The target was the DUF3168 domain-containing protein from Andreprevotia chitinilytica.

Target sequence: MNRLTELVAMLQAVVGEHVYPEVAPEGTPTPYATWQVISEVPENRLAGGACAWTFRIQVNVWAERFAEARSFADALVNVLPVAWCVSMRSSDRDEETTLYRQVLVLMTLDV

Starting binder sequence: SIYEAYLELYASQNALPEALRIFENAETAYERRIKRLEENPDEYEDEEDYEIAYEATARSLRFVKEMIKLLKEAMAAQ

Folding the sequences together gives this model.
């Protein structure tokens, strides 16, 4: 299983069926999650050889209540395997939809 | 259904056992979390926030249990 499929499975385990790359369809009921690769950085640890890649992935968890979104974000952190780490968390609220968002930036070395 | 689409994804990558392990680990984590919430109701300053967190966790646990059932059935059918 590749890392992105593993991420999808972990997000489904947290929010349920509504997990989408980058943008959720209009009208998607909350809770839902989206994810996007925001950078891929080569980690050259071998002189002139193959390198591993560091993937930075933004995850957004959306819910109607702040406490609900926070609970899903906490759950994701709690189930992450050792190969994944959280590099940043933040929260905001979309003024148009009034939905609360938890943002997590995840990192993994593998492809 | 959306369940079938995900089962087909996991099956197409020969990943049914790995997906099952992910969902089983999540089940364990959510059962522990519900127990922790029930044992520490004062942890939340606002009782509404406690109820929201509990319901969110319970909803996730129900979905995870259904996915585990479906993944096991798919594996048995191979």
């Amino acid at each position: 299983m590749n890392r992105l499929t593993e991420l999808v499975a972990m997000l489904q385990a947290v929010v349920g069926e509504h997990v989408y790359p980058e943008v959720a369809p209009e009208g998607t009921p909350t809770p839902y999650a989206t994810w996007q690769v925001i950078s891929e950085v080569p980690e050259n640890r071998l002189a002139g050889g193959a390198c591993a890649w560091t993937f930075r992935i933004q995850v957004n968890v959306w819910a109607e209540r702040f406490a609900e979104a926070r609970s899903f974000a906490d759950a994701l952190v709690n189930v992450l395997p050792v190969a994944w780490c959280v590099s940043m968390r933040s929260s905001d609220r979309d003024e148009e939809t009034t939905l609360y968002r938890q943002v997590l930036v995840l990192m993994t070395l593998d492809v | 259904s959306i369940y079938e689409a995900y089962l087909e994804l996991y099956a197409s990558q020969n990943a049914l056992p790995e997906a099952l392990r992910i969902f089983e680990n999540a089940e364990t984590a959510y059962e522990r979390r519900i127990k922790r919430l029930e044992e520490n109701p004062d942890e939340y300053e606002d009782e509404e926030d406690y109820e929201i967190a509990y319901e969110a966790t319970a909803r996730s646990l129900r979905f995870v249990k259904e996915m585990i059932k479906l993944l096991k059935e798919a594996m048995a059918a191979q």

Nothing was measured in the laboratory: all structures and effects on binding are model predictions.

The first round changed the binder's Y to M at position 10, Q to N at position 13 and R to H at position 33. Computed binding went down sharply, and no reliable complex emerged. In the first helix, Y10 and Q13 had hydrogen-bonded to the target's Q12 and T5, respectively, while R33 in the second helix had bonded to its S71. The replacements may have lacked the chemistry or reach for these bonds, but their effects could not be separated.

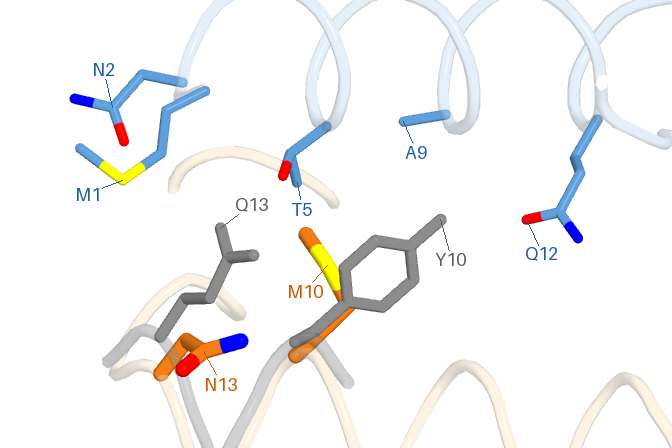
Y to M at position 10 and Q to N at position 13 near target T5, A9 and Q12, with old side chains gray, new ones orange and target residues blue. Throughout, dashed lines are the polar contacts of just the one model drawn; some don't hold up in repeat predictions, and the text doesn't count them.

The starting design remained the reference for round two, which changed Q to L at position 13 and F to W at position 63. Predicted affinity decreased, and the binder's placement was uncertain. Leucine could not supply glutamine's hydrogen bond, and tryptophan may have been bulky for the spot where F63, in the third helix, had rested on the target's Q12, G16 and E17.

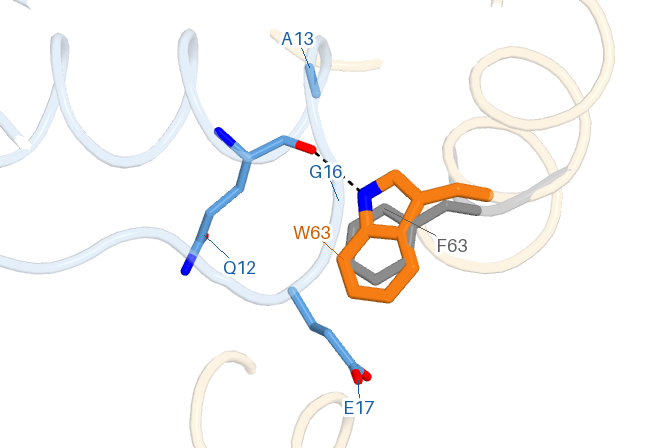
F to W at position 63, with target Q12, G16 and E17.

Round three combined L to F at position 9, D to E at position 49 and A to G at position 53. This variant was predicted to bind far more weakly, with no dependable docked structure. Binder L9 had lain against target T5, and D49 against target A67. Larger side chains could have crowded either site, while glycine could have loosened the third helix.

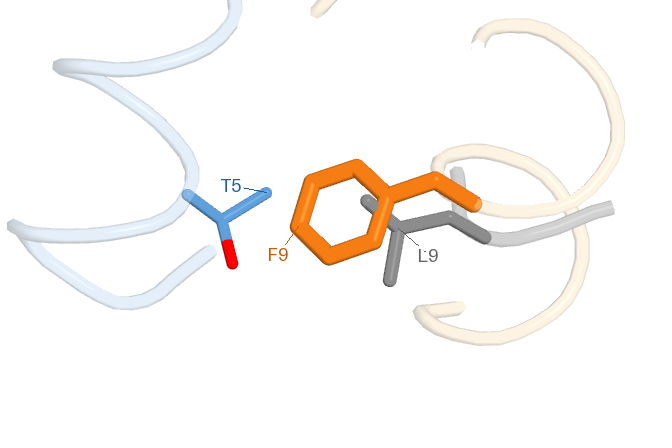
L to F at position 9 beside target T5, with the variant overlaid on the earlier pose.

In round four, Q to L at position 13 was tested alone and was predicted to be strongly deleterious. Although the resulting pose was unreliable, the loss suggested that the hydroxyl of target T5 needed a polar partner, which leucine could not provide.

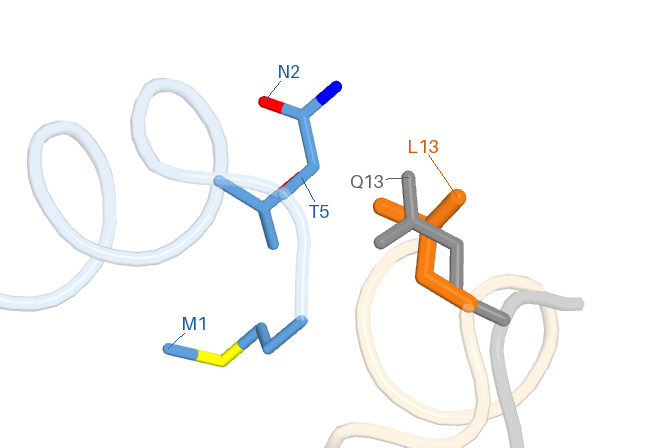
Q to L at position 13, with target M1, N2 and T5.

Round five changed T to V at position 57 and S to M at position 60, a pair expected to reduce affinity. No trustworthy arrangement was found. Binder T57 had only grazed target S71, but S60 had hydrogen-bonded to the backbone of target V14, so a long, nonpolar methionine may have fitted poorly there.

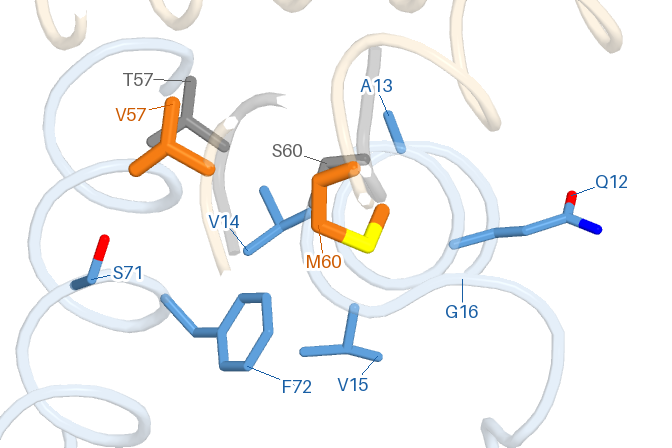
T to V at position 57 and S to M at position 60, with target V14, G16 and S71.

With E to D at position 18, in round six, computed binding went up greatly, and the variant became the reference. The shorter acid, in the second helix, still touched target M1 but lost the hydrogen bond to its backbone. Meanwhile, binder Y10 gained contact with M1, and binder Y30 with target V79. A subtle reseating may have helped, though the contacts did not fully explain so large a gain.

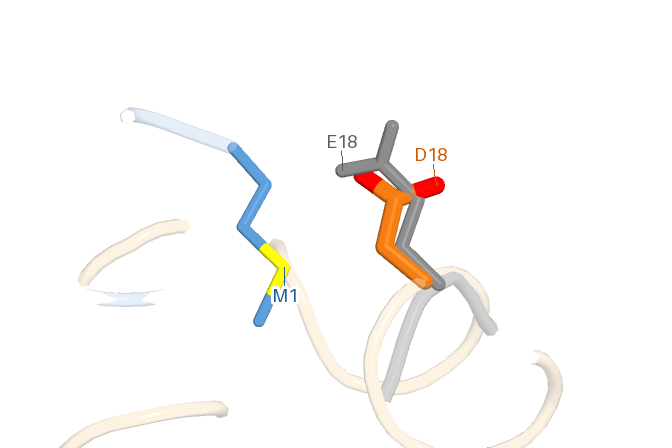
E to D at position 18, beside target M1.

Round seven introduced I to M at position 2, F to W at position 23 and F to L at position 63. Predicted affinity fell steeply, leaving the binding mode unresolved. Binder I2 had touched target E17, while both phenylalanines had flanked target Q12, with F23 also covering A13. Enlarging one ring and removing the other may have spoiled this fit.

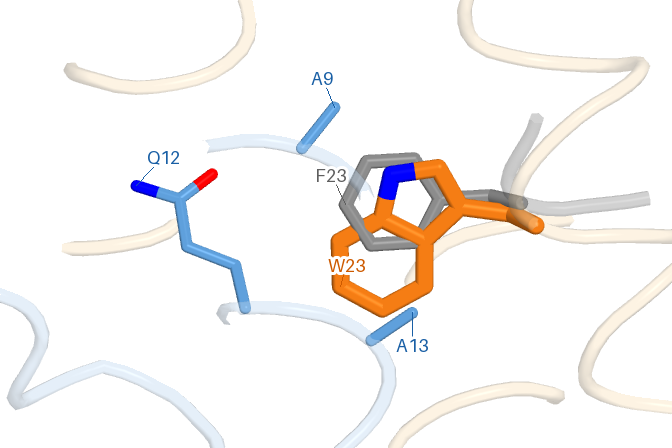
F to W at position 23, with target A9, Q12 and A13.

Round eight made I to M at position 2, Q to E at position 13 and D to R at position 18. The design was predicted to bind more tightly and replaced the reference. Binder M2 kept the contact with target E17, and E13 preserved both the packing and the hydrogen bond with target T5, consistent with a need for a polar partner of glutamine's length. R18 made no lasting contact. No single change could be credited.

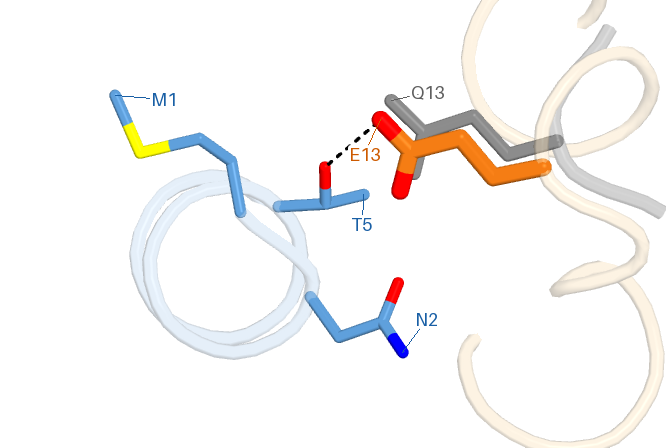
Q to E at position 13, with target M1, N2 and T5.

In round nine, I to V at position 22, A to E at position 26 and A to Y at position 56 were together expected to reduce affinity severely. The complex could not be modelled with confidence. Binder I22 had covered the target's E6, A9 and M10, A26 had sat near its A13 and V79, and A56 had met its F72. Lost packing, a charge beside nonpolar residues and an oversized ring were all plausible causes.

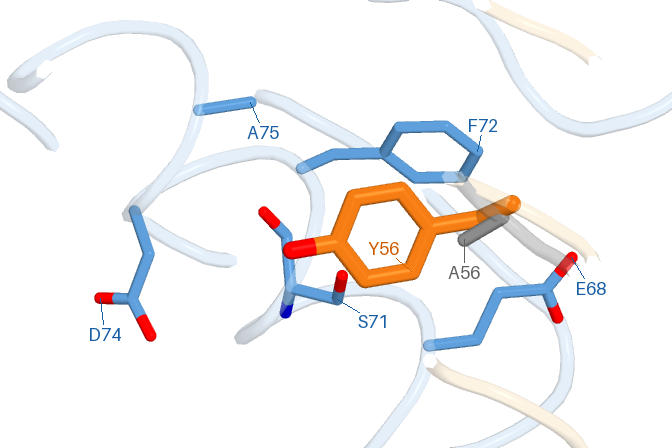
A to Y at position 56 near target S71, F72 and A75, with the variant overlaid on the earlier pose.

Round ten changed only F to S at position 63. Computed binding went down markedly, and no clear pose remained. Serine presumably could not replace the broad surface that the ring had laid over target Q12 and the loop at G16 and E17.

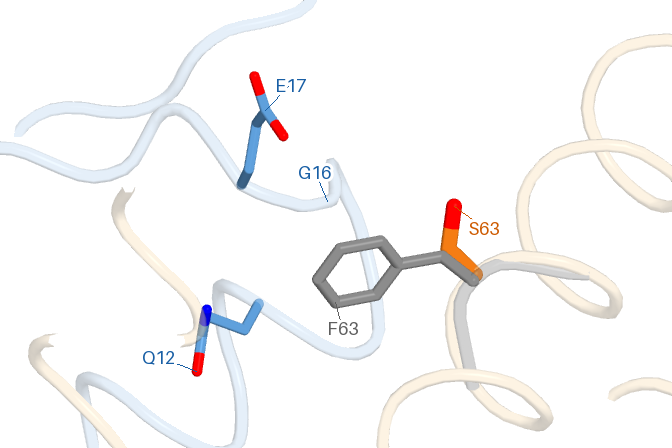
F to S at position 63 near target Q12, G16 and E17, with the variant overlaid on the earlier pose.

Y to F at position 10, the change in round eleven, was predicted to be highly deleterious. The ring still lay on the target's T5 and A9, but the hydrogen bond to its Q12 was gone. Since only a hydroxyl had been removed, that bond was probably an important anchor.

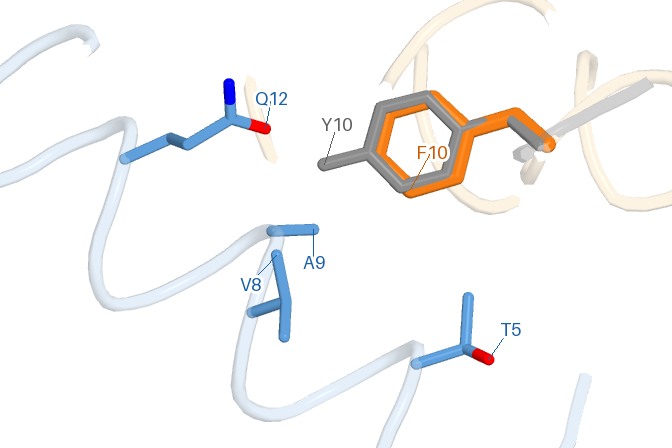
Y to F at position 10, with target T5, A9 and Q12.

Round twelve changed R to F at position 33, and predicted affinity decreased substantially. Arginine had hydrogen-bonded to the side chain and backbone of target S71, whereas phenylalanine found no stable partner. Binder Y30 also lost contact with target V79, suggesting that the long polar side chain had helped seat the second helix.

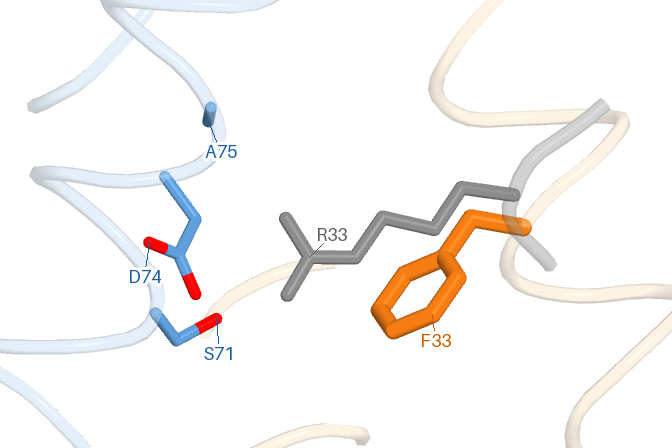
R to F at position 33, with target S71, D74 and A75.

Round thirteen paired R to E at position 18 with Y to F at position 30. The pair was expected to enhance affinity and was carried forward in the new reference. Binder E18 regained its original packing and backbone hydrogen bond with target M1. F30 gave up tyrosine's bond to the backbone of target A13 but touched V14 as well as A13, A75 and V79, and binder S60 also settled against V14. This nonpolar patch may have suited a plain ring, although either change could have produced the gain.

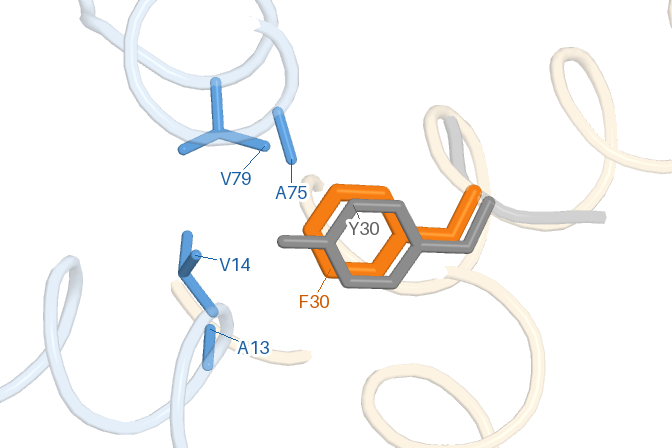
Y to F at position 30, with target A13, V14, A75 and V79.

After F to L at position 23 and F to M at position 63, in round fourteen, the binder was predicted to bind more weakly. L23 kept target A13 but lost A9 and Q12, while M63 kept G16 but lost Q12 and E17. Shifted contacts at binder Y3 and Y6 apparently did not compensate for the missing rings.

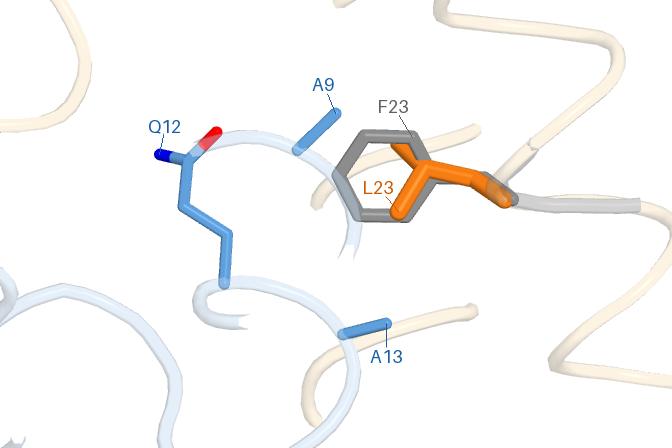
F to L at position 23, with target A9, Q12 and A13.

In round fifteen, M to H at position 2 was predicted to be neutral, and the reference stood. Histidine touched target E17 as methionine had, suggesting a tolerant site near the binder's end.

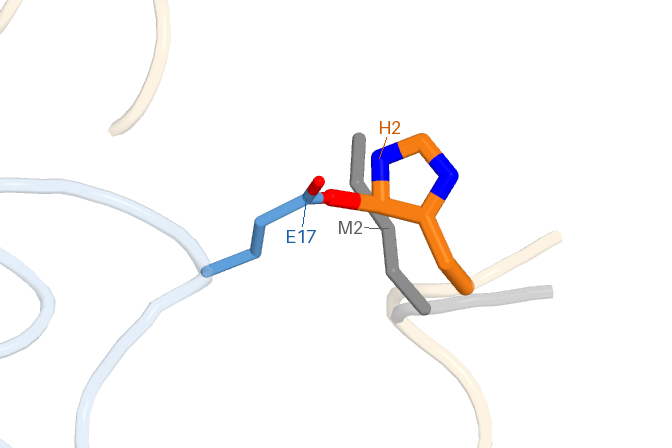
M to H at position 2, beside target E17.

Round sixteen changed I to S at position 52 and F to E at position 63. Computed binding was essentially unchanged, and neither was kept. S52 retained the target's A67 and E68 but lost R65, and E63 touched only G16. However, binder E48 gained a salt bridge to target R65, and binder T57 a hydrogen bond to target S71. These may have offset the lost packing, so the ring at position 63 did not appear essential in every context.

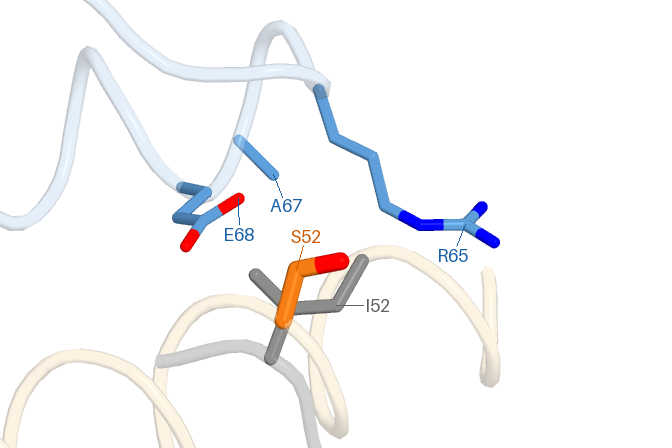
I to S at position 52, with target R65, A67 and E68.

The best design overall came from round thirteen and was predicted to bind far more tightly than the start, with a confidently modelled interface. It retained I to M at position 2, Q to E at position 13 and Y to F at position 30, while position 18 had returned to E.

Final binder sequence: SMYEAYLELYASENALPEALRIFENAETAFERRIKRLEENPDEYEDEEDYEIAYEATARSLRFVKEMIKLLKEAMAAQ

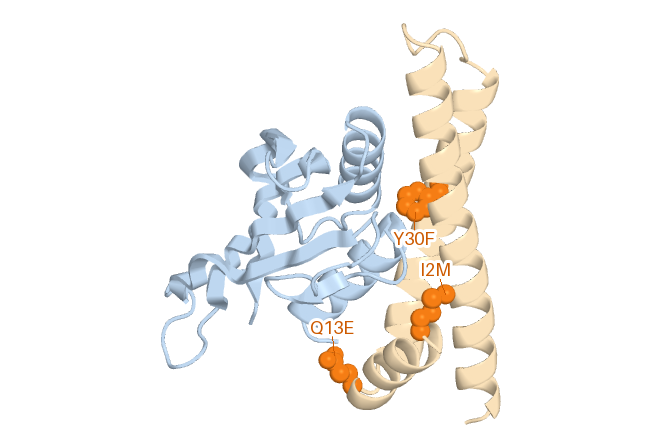
The final complex, with the target pale blue, the binder pale orange and side chains differing from the start as orange spheres.

Overall, the predictions favored a binder with polar anchors around a closely fitted nonpolar surface. The clearest preferences were tyrosine at position 10, bonded to target Q12, and glutamate or glutamine at position 13, facing target T5. Arginine at position 33 was strongly preferred to phenylalanine, although its bonds to target S71 were not evident in the final complex. An acid at position 18 suited target M1, and position 2 accepted several side chains.

Evidence for the packing came mostly from combined changes. It favored isoleucine at position 22 and phenylalanine at positions 23 and 30, over the target's A9 to V14 stretch and neighboring A75 and V79. Phenylalanine was also the safest choice at position 63, beside the target's G16 loop. The predictions argued against stripping the anchors of their polar groups, shrinking position 63 without compensating contacts and, more tentatively, adding bulk at positions 26, 56 and 60.